# Fitting a nanobody to a PemK/MazF family toxin

How does a binder grip an oily patch with charged and polar groups scattered through it? This site on a Bacillaceae type II toxin-antitoxin system PemK/MazF family toxin posed that problem, mixing hydrophobic side chains with lysine, glutamate and glutamine across a helix, a strand and a loop.

The target sequence: MTKHTISSDYKLELGKVYTAFVVFGTNHTEGKRRPVIIFQNQENNKITAFQVSSKIDTPFNKKFGYKIKDWEETGLKKPSVANLHPKDLLELEASDLKVIVGELTDRDKVGLLEKYITVQKKIQRENEFER

The starting binder, a 122-residue nanobody: QVQLVESGGGLVQPGGSLRLSCAASGFHIILYNMGWYRQAPGKQRELVARFNVLGNKKYADSVKGRFTISGDNAKNTVYLQMNSLKPEDTAVYYCNAGNSLSISNSGADNYWGQGTQVTVSS

Computed backbone of the complex, before any changes:
Amino acid sequence: MTKHTISSDYKLELGKVYTAFVVFGTNHTEGKRRPVIIFQNQENNKITAFQVSSKIDTPFNKKFGYKIKDWEETGLKKPSVANLHPKDLLELEASDLKVIVGELTDRDKVGLLEKYITVQKKIQRENEFER
Amino acid sequence: QVQLVESGGGLVQPGGSLRLSCAASGFHIILYNMGWYRQAPGKQRELVARFNVLGNKKYADSVKGRFTISGDNAKNTVYLQMNSLKPEDTAVYYCNAGNSLSISNSGADNYWGQGTQVTVSS
């Protein structure tokens, strides 16, 4: 009898960058290919990801985005911002990831996660956890 | 240089509380699955608690409801709050930084601290 194998507690590929088709509008038939930054694996083989935009200077992206420092090294074509607002978090399947762009540098992974924590605290304060 | 330094251990009566600290240097704890393990004499090292910034937490069944793991990214420090301590909790407690969020592996043994002794005596 084979013993049950204990799986890993965490399966994260945070910071890998792909292109994905991102749908917008109410009818879900319009969209554009955009870079996305992988965030978490979810149940049911879903993946969460942050959208990437070149609109760095909008008030929204200044408040809720992380400006990528090493965008060229990562493989992005122009200065870019990761949108970290929960309302815009994508939920994708692995098949939705099309072309590999690259991977964030370590300093951008740290910066992104630090900004993510800040954004979460701004939006959701009820269940603060000491970190 | 990578270093994990545990503190906060000691002698405590059953039912008492202790708070362990793990100060990290040479890397950012935000990129890791941070955890506490313990080892009693003659026994294998066992997981006590793990967590990461993304909210993933796991506790050993024997400590659920009594122990709480947390972190402070600004101080690069991880904590273990231990309440309602029992003699069975007597062990050396080790801090671990493993299974980096930026790579997929099960490496619970990436970086280890030197350990801090917790003794719960009746």
């Amino acid at each position: 009898m084979t013993k049950h194998t204990i799986s890993s507690d965490y399966k994260l590929e945070l910071g890998k960058v792909y292109t994905a088709f991102v749908v917008f509008g109410t009818n879900h038939t319009e969209g554009k290919r955009r870079p996305v930054i992988i965030f978490q694996n979810q149940e049911n083989n879903k993946i969460t990801a942050f959208q990437v935009s070149s609109k760095i200077d909008t008030p929204f992206n200044k408040k809720f985005g992380y400006k990528i420092k090493d965008w060229e090294e990562t493989g992005l074509k122009k200065p870019s911002v990761a949108n970290l607002h929960p309302k815009d978090l994508l939920e994708l399947e692995a098949s939705d990831l099309k072309v590999i762009v690259g991977e964030l540098t370590d300093r951008d992974k740290v910066g992104l996660l630090e900004k993510y924590i800040t954004v979460q605290k701004k939006i959701q304060r009820e269940n603060e956890f000491e970190r | 240089q990578v270093q994990l330094v545990e503190s906060g251990g000691g002698l405590v009566q059953p039912g008492g509380s202790l708070r362990l600290s793990c100060a990290a240097s040479g890397f950012h704890i935000i990129l890791y699955n941070m955890g506490w393990y313990r080892q009693a004499p003659g026994k294998q090292r066992e997981l006590v608690a793990r967590f990461n910034v993304l909210g993933n937490k796991k506790y050993a069944d024997s400590v659920k409801g009594r122990f709480t793991i947390s972190g402070d990214n600004a101080k690069n420090t991880v904590y273990l709050q231990m309440n309602s301590l029992k003699p069975e909790d007597t062990a050396v407690y080790y801090c671990n930084a493993g299974n980096s969020l930026s790579i997929s592996n099960s490496g619970a043994d990436n970086y280890w601290g030197q350990g801090t002794q917790v003794t719960v005596s009746s």

All structures and binding outcomes here were computed, not measured. In each round, a script made substitutions in the best design so far, called the template. Numbering runs sequentially along each chain rather than following an antibody scheme.

## CDR2 and the target strand

Round 1 changed binder lysine 57 to threonine, and of the two designs, the variant was the better predicted binder. Neither side chain made steady contact with the target, so contacts did not explain the gain, although the binding pose shifted. Thr57 was carried forward.

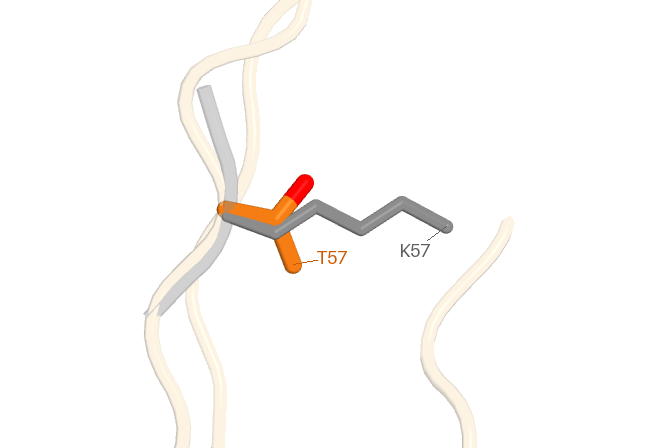
Lysine 57 (gray) to threonine (orange), with the old binder laid onto the new pose and no target residue (blue in other close-ups) near enough to draw. These views use one predicted model apiece and draw its polar contacts as dashes; some don't hold up in repeat predictions, and the text doesn't count them.

Round 2 paired leucine 54 to methionine with asparagine 56 to phenylalanine, and the variant was predicted to perform worse than the template. Met54 lay against target Phe39 and Gln40, as leucine had, while Phe56 lost asparagine's glancing contact with Gln40. The pose moved, and binder Leu101 replaced Ser102 in packing against target Leu14. Neither substitution could be blamed alone, and both were dropped.

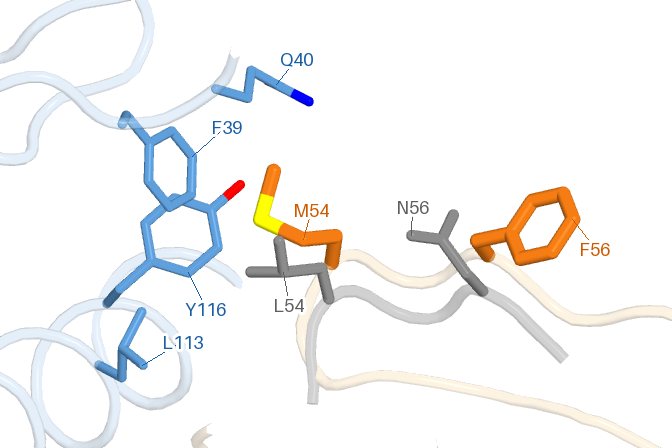
Leucine 54 to methionine and asparagine 56 to phenylalanine, with target Phe39, Gln40, Leu113 and Tyr116.

In round 3, the binder carrying leucine 54 to valine roughly matched the template in predicted binding. The shorter side chain kept target Phe39 but let go of Gln40, and binder Ser102 left target Leu14 as the pose shifted. Those contacts were apparently dispensable, but the template stood.

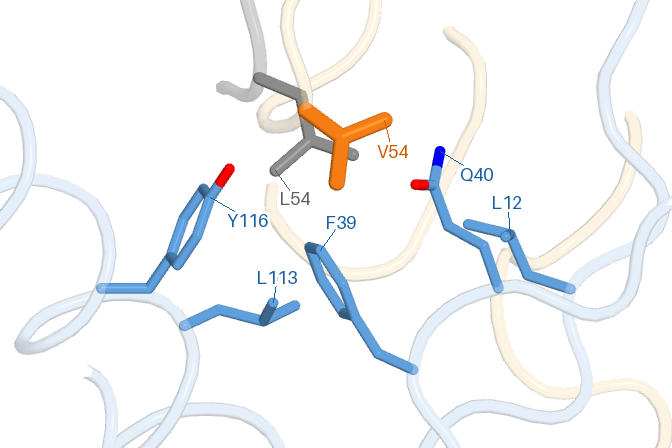
Leucine 54 to valine, with target Leu12, Phe39, Gln40, Leu113 and Tyr116.

## CDR3 and the target loop

Round 4 tested leucine 101 to histidine with isoleucine 103 to valine, and the computed verdict was a loss. Leu101 had shared a backbone hydrogen bond with target Leu14, whereas His101 found no steady partner. Position 103 slid from target Glu13 to Leu12, and binder Ser102 lost target Leu14 and Lys109. Histidine has the same backbone as leucine, so the missing bond probably reflected the shifted pose. The pair was discarded.

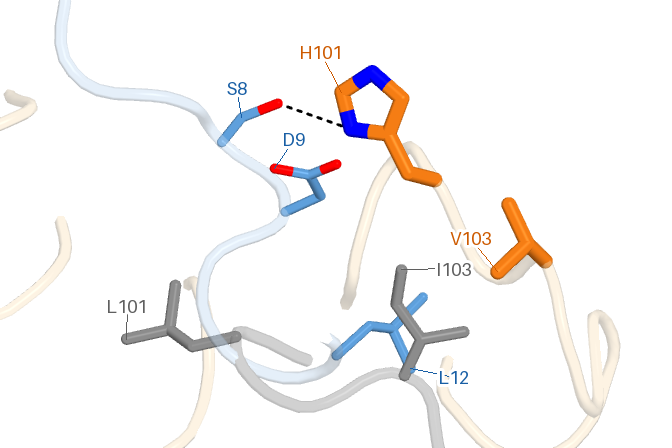
Leucine 101 to histidine and isoleucine 103 to valine, with target Ser8, Asp9 and Leu12 and the old binder laid onto the new pose.

## The loops around the target helix

Round 5 combined isoleucine 30 to tryptophan with asparagine 99 to serine, and the variant was predicted to bind far worse than the template. In CDR1, Ile30 had nestled against target Val110, Leu113 and Glu114, while Asn99 in CDR3 had no lasting contact. The variant could not be placed confidently and was dropped. Crowding by tryptophan's double ring was a plausible cause, though it was not tested alone.

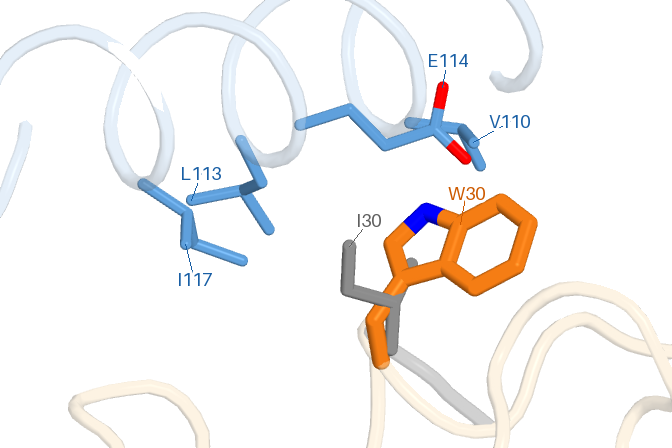
Isoleucine 30 to tryptophan, laid onto the earlier pose, with target Val110, Leu113, Glu114 and Ile117.

Round 6 changed asparagine 33 to serine and valine 53 to leucine, and the better predicted binder was the variant. Position 33 had no steady contact before or after, and Leu53 only grazed target Ile117, where valine had rested on both Leu113 and Ile117.

The benefit may have come from the accompanying shift in pose. Binder Leu54 traded target Gln40 for the more hydrophobic Leu113 and Ile117, and framework Asn73 gained a hydrogen bond to target Glu114, although binder Ser102 lost target Leu14 and Lys109. Both substitutions entered the template.

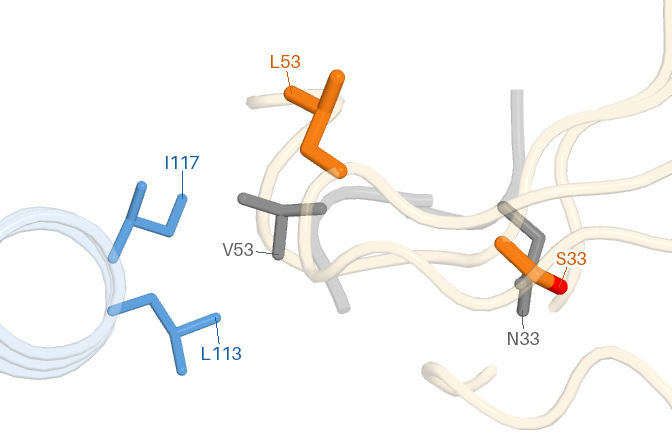
Valine 53 to leucine and asparagine 33 to serine, with target Leu113 and Ile117.

Round 7 took leucine 53 to glycine and leucine 54 to glutamate, and modelled performance fell far below the template's. Leu53 had merely brushed the helix, but Leu54 had sat among target Phe39, Leu113, Tyr116 and Ile117. No reliable pose emerged, and neither change was kept. Burying a charge there would probably be costly, and glycine may also have loosened the loop.

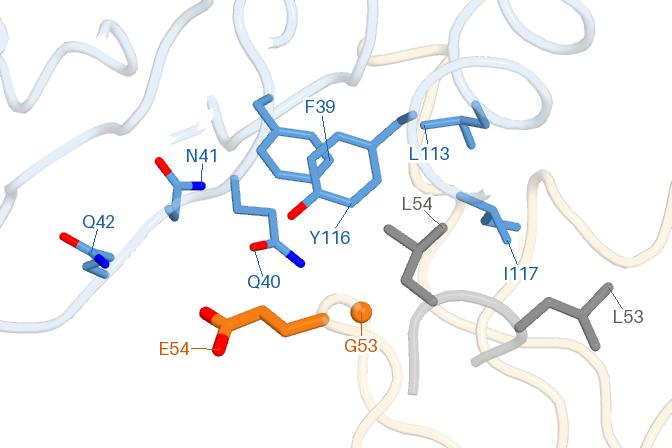
Leucine 53 to glycine and leucine 54 to glutamate, laid onto the earlier pose, with target residues including Phe39, Leu113, Tyr116 and Ile117.

In round 8, the binder carrying leucine 101 to phenylalanine greatly underperformed the template in predicted binding. Leu101 had by then settled against target Leu113, but the ring made no steady contact. The pose shifted, and binder Asn73 lost its bond to target Glu114. Hydrophobicity alone seemed insufficient here, and leucine stayed.

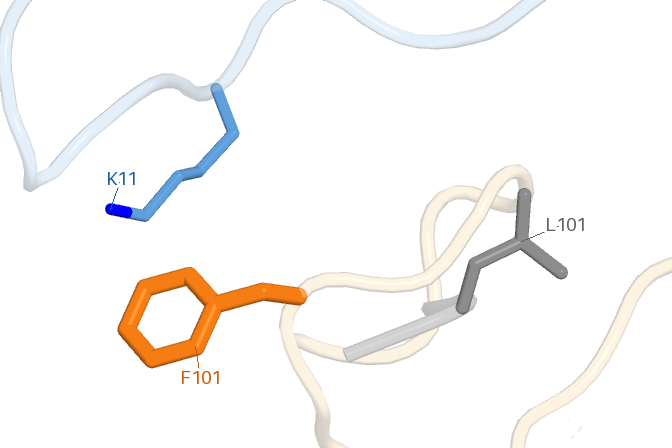
Leucine 101 to phenylalanine, with target Lys11 and the old binder laid onto the new pose.

## Where strand meets helix

Round 9 tested histidine 28 to proline with leucine 54 to isoleucine, and the computed verdict was about neutral. Pro28 leaned on target Val110, as histidine had. Ile54 kept leucine's hydrophobic partners and added target Gln40, which also formed a hydrogen bond with binder Asn56. The extra contacts brought no clear benefit, and the template was unchanged.

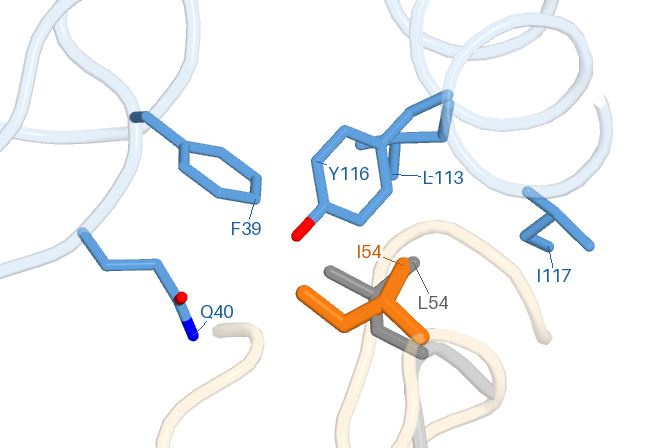
Leucine 54 to isoleucine, with target Phe39, Gln40, Leu113, Tyr116 and Ile117.

Round 10 combined leucine 54 to valine with serine 104 to glutamate, and the variant was predicted to bind better than the template. Val54 held target Phe39, Leu113 and Tyr116 but released Ile117. Binder Asn56 gained a hydrogen bond to target Gln40, and binder Leu101 picked up target Leu14 and Phe39. Position 104, in CDR3, had no steady contact in either form.

Valine may have made room for its neighbours, but alone it had been neutral on an earlier template, so the credit could not be assigned. Both substitutions were carried forward.

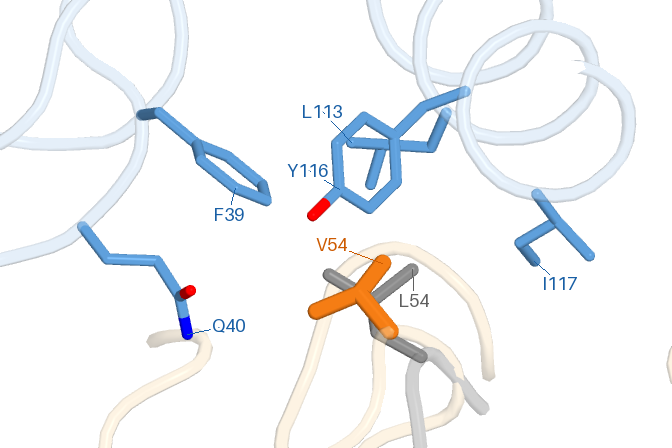
Leucine 54 to valine, with target Phe39, Gln40, Leu113, Tyr116 and Ile117.

## CDR1 along the helix

Round 11 changed isoleucine 30 to phenylalanine and leucine 31 to methionine, and the template was by far the better predicted binder. Ile30 had touched target Val110, Leu113, Glu114 and Ile117, with Leu31 against target Lys109 and Val110. The variant had no trustworthy placement and was dropped. Perhaps a ring and a flexible chain could not reproduce the fit of the branched pair.

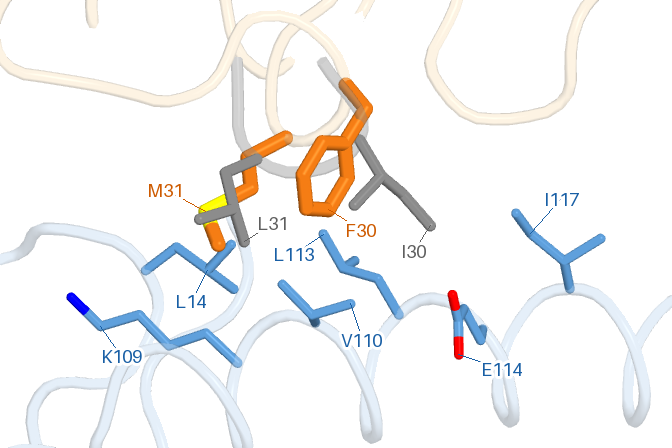
Isoleucine 30 to phenylalanine and leucine 31 to methionine, with target residues including Lys109, Val110, Leu113 and Glu114.

Round 12 took isoleucine 30 to methionine and valine 54 to isoleucine, and the variant performed far worse in the prediction. Met30 retained target Leu113 and Ile117 but lost Val110 and Glu114, while Ile54 exchanged target Tyr116 for Ile117. Binder Asn56 lost its bond to target Gln40, and binder Leu101 left target Phe39. Since Ile54 had been tolerated in round 9, methionine was the likelier cause, though the backgrounds differed. Neither was kept.

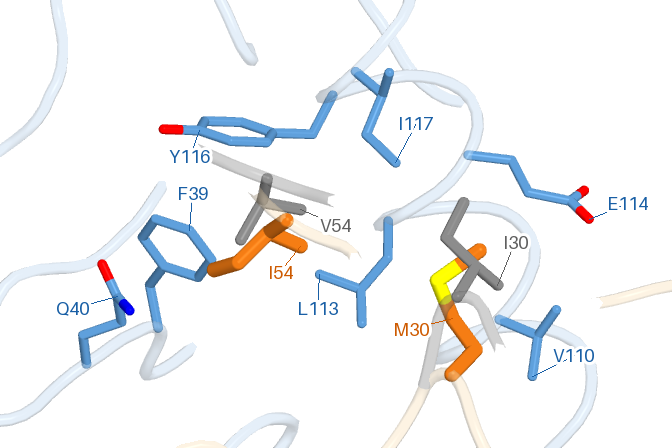
Isoleucine 30 to methionine and valine 54 to isoleucine, with target residues including Phe39, Val110, Leu113 and Ile117.

## CDR3 and CDR1 across the patch

In round 13, the binder carrying leucine 101 to threonine fell far short of the template in predicted binding. Leucine had bridged target Leu14 and Phe39, whereas threonine had no steady contact in the shifted pose. It was probably too short and polar for that role, and the template stood.

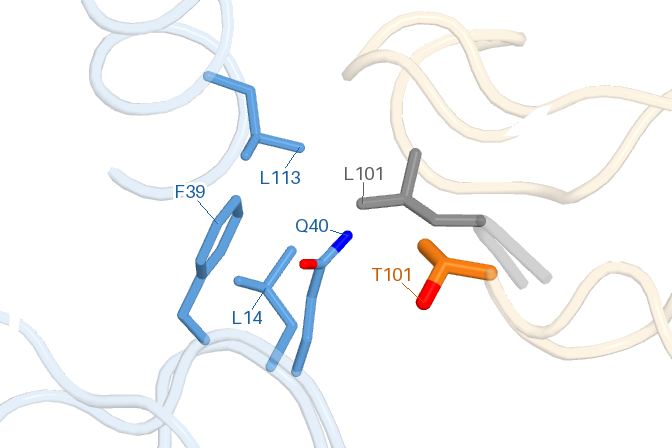
Leucine 101 to threonine, with target Leu14, Phe39, Gln40 and Leu113.

Round 14 tested leucine 31 to asparagine with leucine 101 to glutamine, and the computed verdict was a large loss. Leu31 had covered target Lys109 and Val110, and Leu101 target Leu14 and Phe39. Polar amides presumably suited those surfaces poorly, but without a dependable pose their effects could not be traced. Both were discarded.

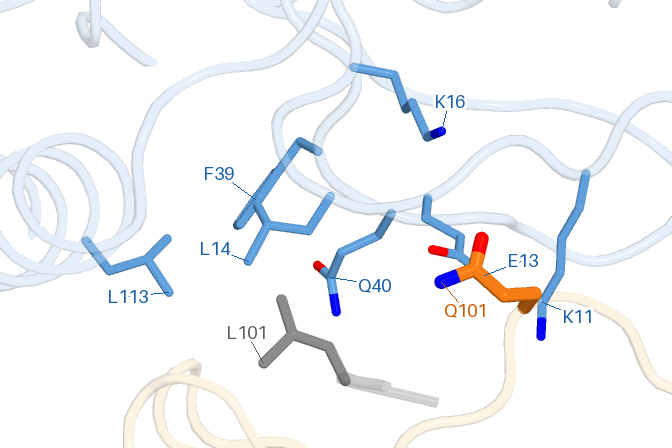
Leucine 101 to glutamine, laid onto the earlier pose, with target residues including Leu14, Phe39 and Leu113.

Round 15 combined leucine 31 to tyrosine with leucine 101 to phenylalanine, and the variant was predicted to bind far worse than the template. The same leucine contacts were at stake, and again the binder's placement was uncertain. Phe101 alone had been damaging in round 8, so Tyr31's share was unclear. Both leucines stayed.

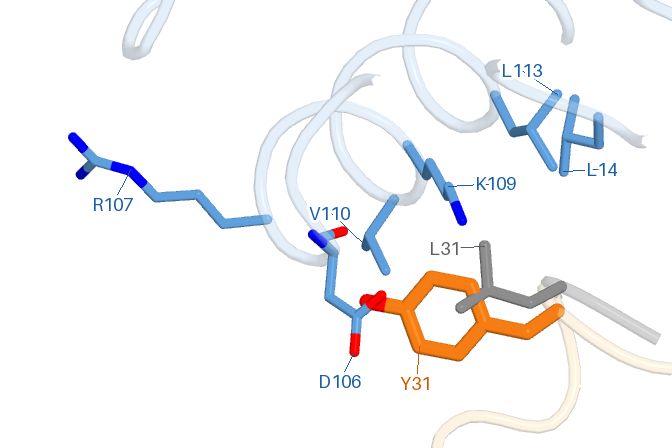
Leucine 31 to tyrosine, laid onto the earlier pose, with target residues including Lys109, Val110 and Leu113.

## The whole interface

The best design came from round 10 and was predicted to bind far better than the start. It carried the substituted residues Ser33, Leu53, Val54, Thr57 and Glu104.

Its sequence: QVQLVESGGGLVQPGGSLRLSCAASGFHIILYSMGWYRQAPGKQRELVARFNLVGNTKYADSVKGRFTISGDNAKNTVYLQMNSLKPEDTAVYYCNAGNSLSIENSGADNYWGQGTQVTVSS

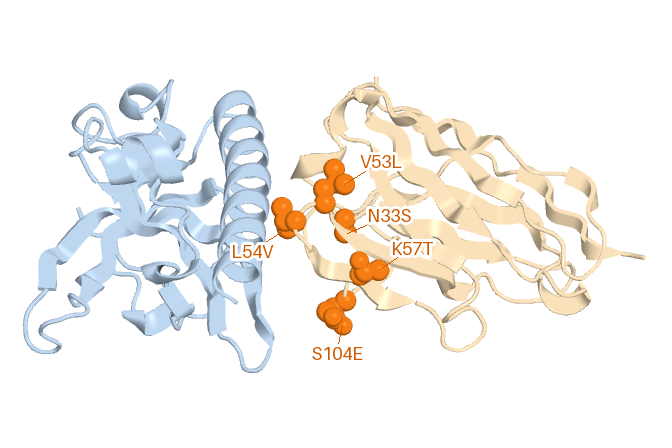
The final complex, with the target pale blue, the binder pale orange and side chains that differ from the start as orange spheres.

The predictions favored branched aliphatic side chains at the heart of the interface: binder Ile30 and Leu31 along the target helix, Val54 against target Phe39, Leu113 and Tyr116, and Leu101 between target Leu14 and Phe39. Position 54 also accepted leucine and, in one pairing, isoleucine, while position 28 met target Val110 with histidine or proline. Binder Asn56 and Asn73 supplied hydrogen bonds to target Gln40 and Glu114, respectively.

The clearest things to avoid were phenylalanine and threonine at 101, each tested alone. Paired substitutions also argued, less directly, against aromatics or methionine at 30 and 31, polar side chains at 31 and 101, and a negative charge at 54. In these models, the target preferred compact, closely fitted hydrophobic groups, with hydrogen bonds alongside them.